# A minibinder and its mutants against a nuclear transport factor 2 family protein

The target, a nuclear transport factor 2 family protein from Corallococcus: MSSGAPAATMTGAPQSQTQGRRQPMLKETHANVESSRSAQSTRARMVDTVYCYFDEVLGQGRLELIDALMTPGVALRGPARPESGAGREGLRRFVRKLRGSAPGVQFALERRAIQGNKVAVRWRAEGSHPGPVPRGLYVFVFEDDRVAELWMHDLDPDSCSAVGLPRRAA

The starting minibinder, 73 residues long: SRERERERYREILAEFRRSAPLVSEAGVRRALERLKEKGELTEEEVRERAQFARDFNQFVREFREVLRRLAAA

In silico complex, binder last:
């Protein structure tokens, strides 16, 4: 019944060797797929983290959760990234500014896609502000159970600016 | 300047390509089919996860296209 793969592959231990992120992530393999049960649990945790970020951190200002959701060196990237600095503290500064500028804002996730250690979402920001509903596209890159990179792109930068979300100069 | 801004978006695009590479949709499908043959996935789970790979690539292509346009504007 051996598949001919190296003997180290799936050696039968039900507790997975969950420390598999030790080597640098130099590239994603195109066939990096886990077993059904493990992959489903990992996907559920990643989705929970993403919803927690939008609902609790952004929506309710629970900045203390950032330590649980993000790696210490979490990088904010992409054309919509704020100029708030690096790491968890940079993210806290961004969230404080957002909530000061748009205190009634709420986020809804319109669509998500999950592959490997990444979650891509399309979001919209809703609030008491009249005008167009801002939308954006984020890619969360996970390291184990925490977000290491957050790629930020606004589908309508003018709408994001109107509700106080950071944007790059046009 | 406008040219410095375009150059920055080219750099951001290069970084994004490294952080979020496209995945082989056929390779993902083949790996999923092998898991199904081992009894680890149902046919429905194979279809669902194959769709996740396609959707992810669509999101990545959309992100790349915006960066490319910013780099060219």
């Amino acid at each position: 019944m051996s598949s001919g793969a190296p003997a180290a592959t799936m050696t039968g231990a039900p507790q997975s060797q969950t420390q598999g992120r030790r080597q640098p992530m130099l590239k994603e393999t195109h066939a990096n797929v886990e077993s059904s049960r493990s992959a489903q649990s990992t996907r559920a945790r990643m989705v929970d983290t993403v919803y927690c970020y939008f609902d609790e951190v952004l929506g309710q200002g629970r900045l203390e959760l950032i330590d649980a959701l993000m790696t210490p060196g979490v990088a904010l990237r992409g054309p919509a990234r704020p100029e708030s600095g690096a790491g968890r503290e940079g993210l806290r500064r961004f969230v404080r500014k957002l909530r000061g500028s748009a205190p009634g804002v709420q986020f809804a996730l319109e669509r998500r896609a999950i592959q490997g250690n990444k979650v891509a979402v399309r979001w919209r920001a809703e609030g008491s502000h009249p005008g167009p509903v801002p939308r954006g596209l984020y890619v969360f890159v996970f390291e184990d159970d925490r977000v290491a990179e957050l790629w930020m792109h606004d589908l309508d930068p003018d709408s994001c600016s109107a509700v106080g979300l950071p944007r790059r100069a046009a | 300047s406008r040219e410095r801004e375009r150059e920055r978006y080219r750099e951001i695009l290069a970084e994004f390509r490294r952080s979020a590479p496209l995945v082989s949709e056929a390779g993902v499908r083949r790996a999923l089919e092998r898991l199904k043959e081992k009894g680890e996935l149902t046919e429905e789970e194979v279809r669902e996860r194959a769709q996740f790979a396609r959707d992810f690539n669509q999101f990545v292509r959309e992100f790349r296209e915006v960066l490319r346009r910013l780099a060219a504007a």

The site lay mainly on the target's β-strands, where Ala113, Ala120, Leu137, Val139 and Trp151 offered a nonpolar surface among the polar Arg111, Gln115, Lys118 and His153. Pro79 in a loop, and Ser36 and Arg43 in a helical region, extended the site. The binder approached with its first and third helices and with residues in its connecting loops.

All structures and changes in binding described here were computed, not measured. Each mutant was made from, and compared with, the best design up to that point, called the reference.

## V23L

Val23, in the loop after the binder's first helix, rested against the target's Gln115. Carrying V23L, the modelled complex appeared less stable than the reference. The mutant could not be placed reliably on the target, so poor accommodation of the longer leucine remained a conjecture.

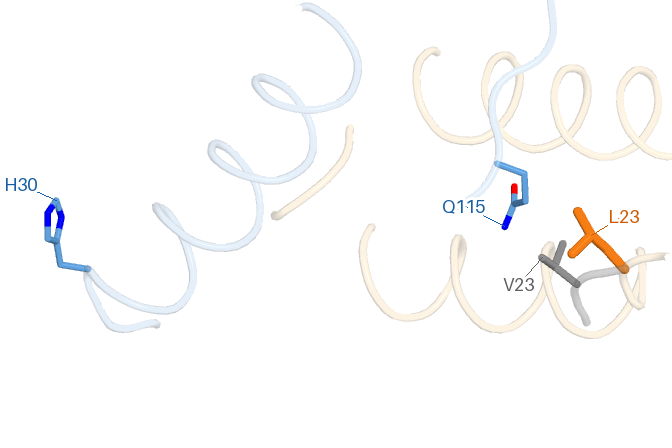
V23L beside target His30 and Gln115, with the old side chain in gray, the new one in orange and target residues in blue. Here and below, any dashes link polar atoms that lie close in one sampled model; the text goes by what most predictions agree on, which may be fewer bonds.

## Y9F

Tyr9, on the binder's first helix, lay against the target's Pro79. Following Y9F, which removed only the hydroxyl, predicted affinity fell below that of the reference. No dependable binding geometry emerged, and the original packing contact did not explain why the hydroxyl should matter.

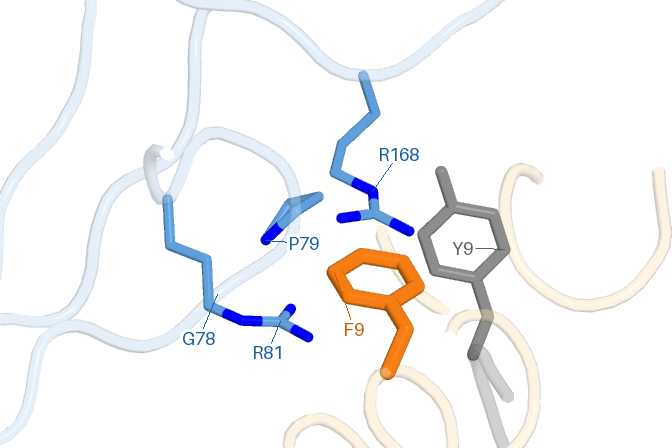
Y9F laid onto the reference pose, near target Gly78, Pro79, Arg81 and Arg168.

## F59I

Phe59, on the binder's third helix, covered target Arg111, Ala113, Ala120, Val121 and Leu137. Against the reference, F59I likely tied on predicted binding and was not kept. In a shifted pose, isoleucine retained Arg111, Ala120 and Val121, while binder Asp55 added packing against Arg111. A smaller hydrophobic side chain apparently sufficed in this background.

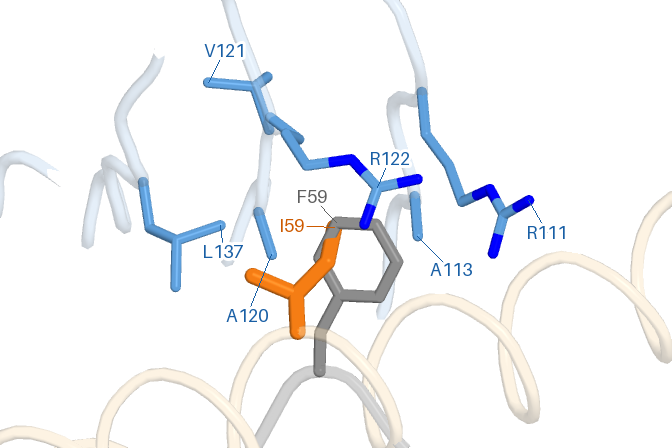
F59I among target Arg111, Ala113, Ala120, Val121 and Leu137.

## F16Y

Phe16, on the binder's first helix, sat against target Val139 and Trp151. The essential point about F16Y was that it weakened the computed interaction. The mutant's placement was uncertain, but a hydroxyl on this nonpolar patch might have shed water without finding a hydrogen-bond partner.

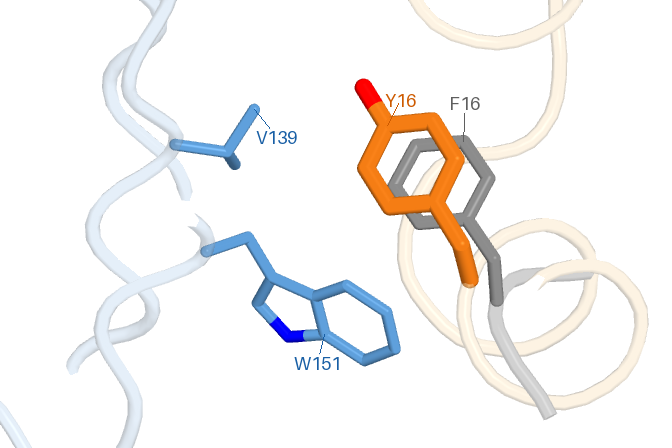
F16Y beside target Val139 and Trp151.

## V66A

Val66, on the binder's third helix, touched the target's His153. With V66A, the modelled complex appeared far more stable than the reference, and this mutant became the new reference. Alanine still met His153, but the pose shifted. The smaller side chain may have let the helix settle better, and alanine also favors helical structure more than β-branched valine does.

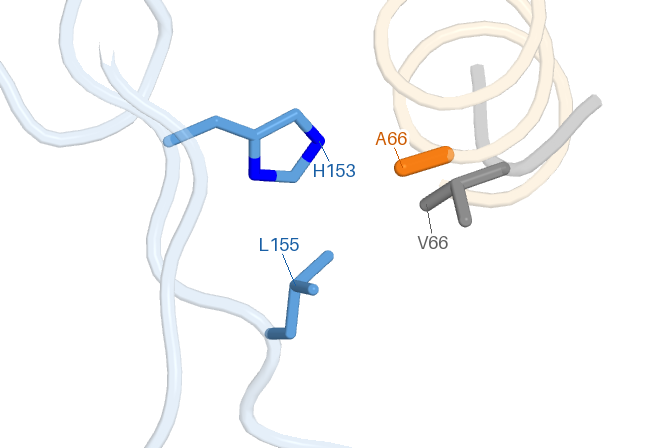
V66A beside target His153 and Leu155.

## F56M

Phe56, on the binder's third helix, lay across target Gln115, Lys118 and Ala120. After F56M, predicted affinity dropped far below that of the reference. Methionine kept those neighbors and added Ala113, Ile114 and Val119 as the pose shifted, and binder Glu5 formed a salt bridge with target Arg168. The broader contacts did not explain the loss; perhaps a flexible chain was a poor substitute for a rigid, flat ring.

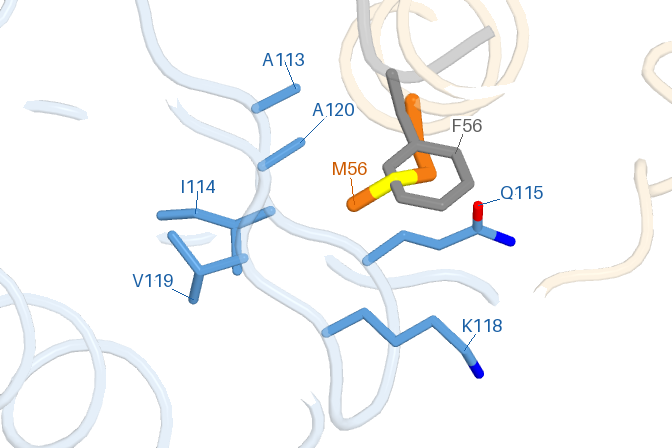
F56M among target Ala113, Ile114, Gln115, Lys118, Val119 and Ala120.

## K38H

Lys38, on the binder's second helix, had no lasting contact with the target. K38H likely drew level with the reference in predicted binding and was not carried forward. Although the pose shifted, histidine found no regular partner either, as would fit a position outside the interface.

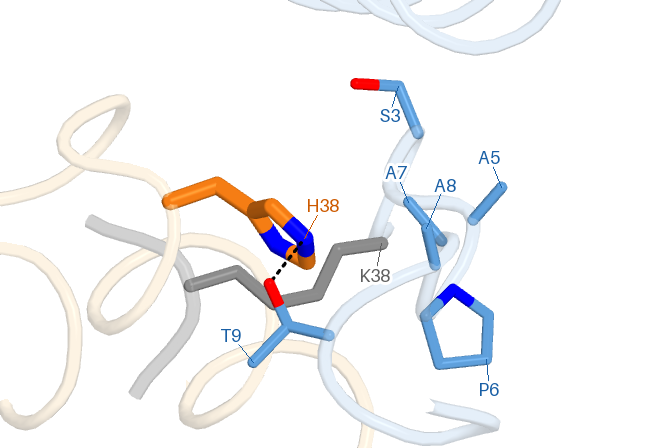
K38H with target Ser3 and Ala5 through Thr9.

## F16Y in the V66A background

With Ala66 in place, binder Phe16 still rested on target Val139 and Trp151. What mattered about F16Y here was that it greatly weakened the predicted interaction. Again no trustworthy pose resulted, suggesting that the patch tolerated a hydroxyl poorly in either background.

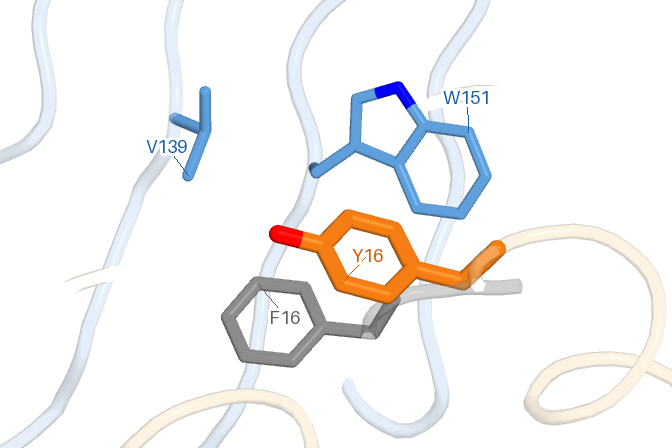
F16Y in the Ala66 binder, beside target Val139 and Trp151.

## F59Y

Binder Phe59 now spanned target Arg111 through Ala113, Ala120 through Arg122, and Leu137. Bearing F59Y, the computed complex looked much less stable than the reference. The pose shifted, and tyrosine lost Arg111, Arg112 and Val121. Since isoleucine had been tolerated earlier, the added length or polarity was the likely difficulty.

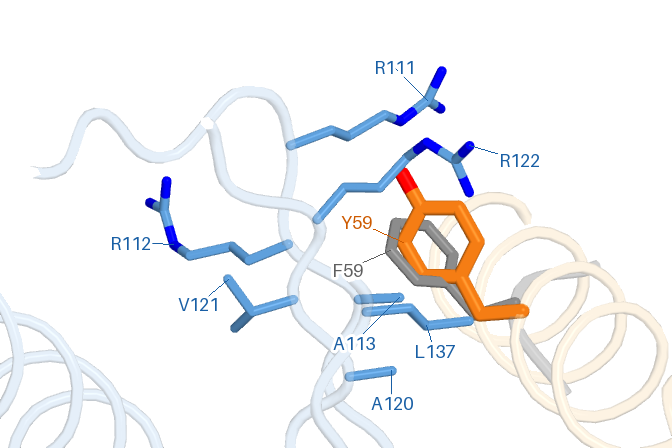
F59Y among target Arg111, Ala113, Ala120, Arg122 and Leu137.

## A73V

Ala73, at the binder's C-terminus, only grazed the target's Arg168. Relative to the reference, expected affinity decreased sharply following A73V. The pose shifted and valine made no persistent contact with the target. So small a local change did not account for so large an effect.

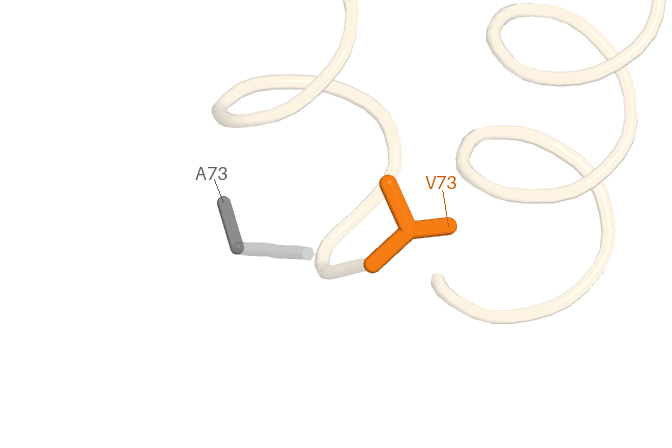
A73V with the old binder laid onto the new pose and no target residue near enough to draw.

## E62D

Glu62, on the binder's third helix, formed a salt bridge with the target's Arg122. Against the reference, E62D likely lost on predicted binding. In the shifted pose the bridge was gone, and aspartate merely brushed target Leu137. The charge was unchanged, but a side chain shorter by one methylene probably could not reach the arginine.

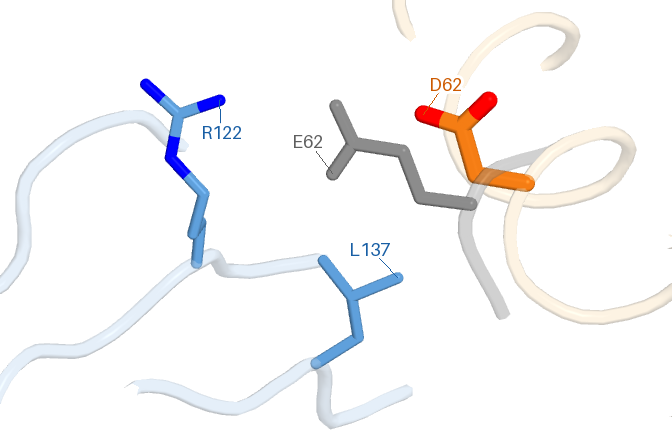
E62D near target Arg122 and Leu137.

## F56K

The ring of binder Phe56 contacted target Gln115, Lys118 and Ala120. The main consequence of F56K was a much weaker predicted interaction, and the mutant had no well-defined position on the target. Lysine presumably sacrificed the ring's packing while bringing a positive charge close to Lys118.

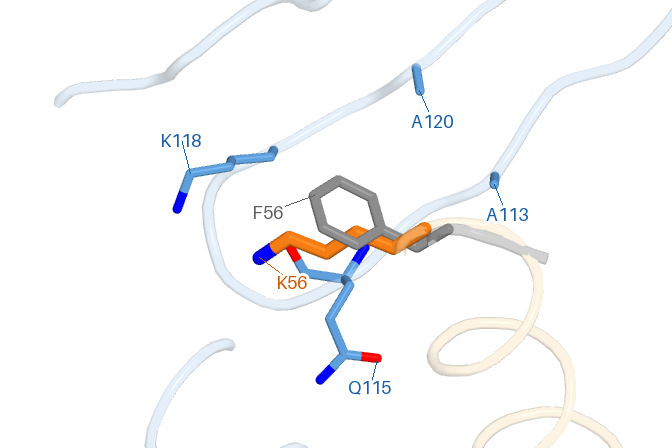
F56K laid onto the reference pose, among target Ala113, Gln115, Lys118 and Ala120.

## A20I

Ala20, in the loop just beyond the binder's first helix, touched the target's Lys118. Carrying A20I, the modelled complex appeared more stable than the reference, and the mutation joined V66A in a new reference.

Isoleucine kept Lys118 and also reached target Val139 and Trp151, the patch occupied by binder Phe16. As the pose shifted, binder Ser19 lost its hydrogen bond to target Glu149, and binder Phe59 exchanged target Arg111 and Arg112 for Tyr138 and Val139. Fuller burial of the nonpolar patch probably outweighed the losses.

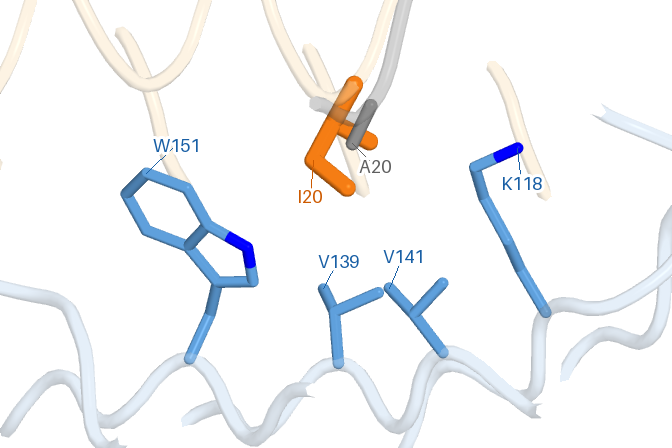
A20I beside target Lys118, Val139, Val141 and Trp151.

## F52E

Phe52, on the binder's third helix, made only glancing contact with target Ile114 and Gln115. Following F52E, predicted affinity rose above that of the reference, and this mutant took its place.

Glutamate formed a salt bridge with target Arg43, lay against Ala113 and Ile114, and hydrogen-bonded to the Ile114 backbone. The pose shifted, with binder Phe59 gaining target Arg111, Arg112 and Ala113 while leaving Val121, Tyr138 and Val139. The benefit plausibly came from replacing an underused ring with a carboxylate that had complementary partners.

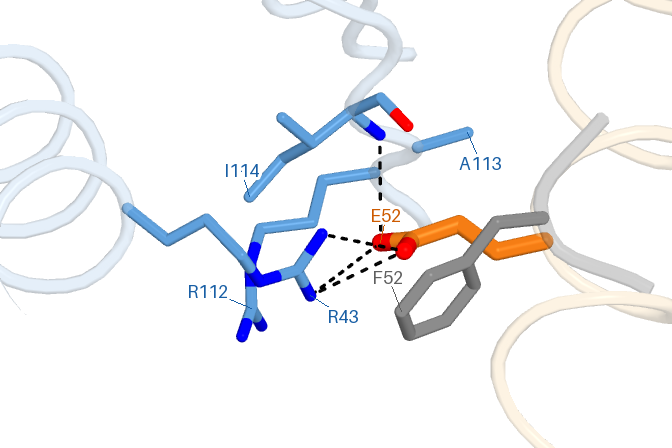
F52E near target Arg43, Arg112, Ala113 and Ile114.

## F56S

Binder Phe56 now rested on target Ala113 as well as Gln115, Lys118 and Ala120. In predicted binding, F56S likely lost to the reference. The binder adopted a different pose, in which serine only skimmed target Arg111. As with methionine and lysine, the missing aromatic surface was a reasonable explanation.

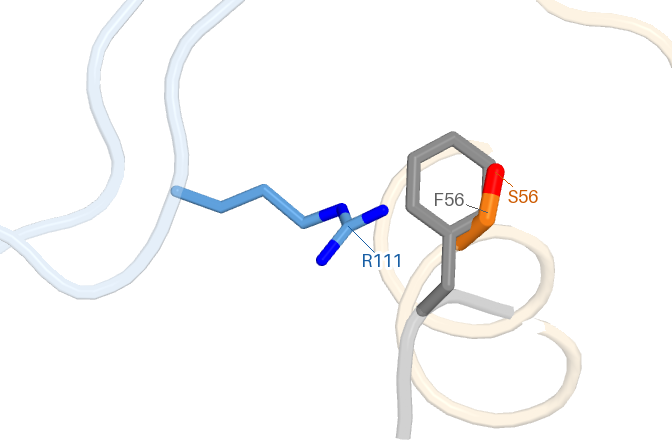
F56S near target Arg111, with the old binder laid onto the new pose.

## Q58E

Gln58, on the binder's third helix, had hydrogen-bonded to target Arg111 in the starting design but had no consistent partner in the reference. The point to note about Q58E was that it left the computed interaction essentially unchanged, and it was not kept. Glutamate lightly touched Arg111, and binder Phe59 regained target Val121. With no salt bridge formed, the new charge apparently added little.

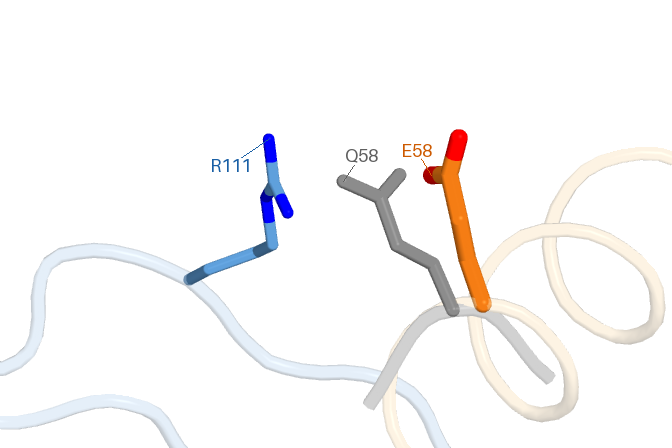
Q58E beside target Arg111.

## The selected design and the target's preferences

The best design of the series carried V66A, A20I and F52E. It ranked far above the starting design in predicted binding, and its interface was modelled with confidence.

Its sequence was: SRERERERYREILAEFRRSIPLVSEAGVRRALERLKEKGELTEEEVRERAQEARDFNQFVREFREALRRLAAA

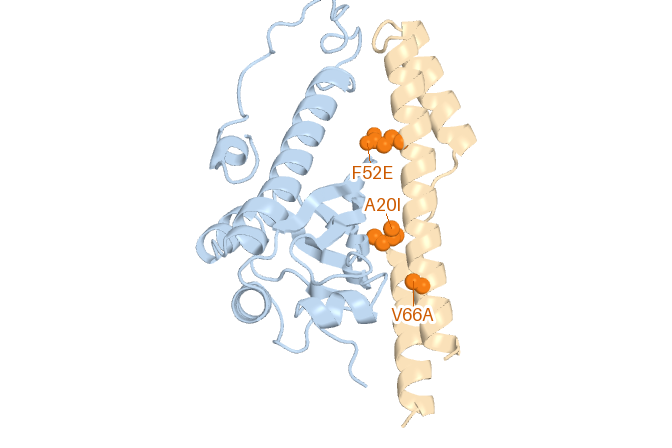
The whole final complex, with the target in pale blue, the binder in pale orange and the side chains from A20I, F52E and V66A as orange spheres.

The predictions favored a hydrophobic center laid across the target's strands. Binder Phe16 and Ile20 shared target Val139 and Trp151, while binder Phe56 covered the region of target Ala113 and Ala120 and outranked every replacement tried. Binder position 59 called for a nonpolar side chain, either phenylalanine or, in the starting background, isoleucine. Binder Ile12, Phe63, Leu67 and Leu70 gathered around target Pro79, with Phe63 also reaching Trp151 and His153, but these positions were not varied.

Around that center, the predictions favored a small residue at binder position 66, facing target His153, and glutamates at 52 and 62, within reach of target Arg43 and Arg122 respectively. The mutations at binder positions 38 and 58 made little difference. Within the binder, the predictions argued against adding a hydroxyl at 16 or 59, removing that of Tyr9, enlarging Val23 or Ala73, shortening Glu62, and giving up the ring at 56.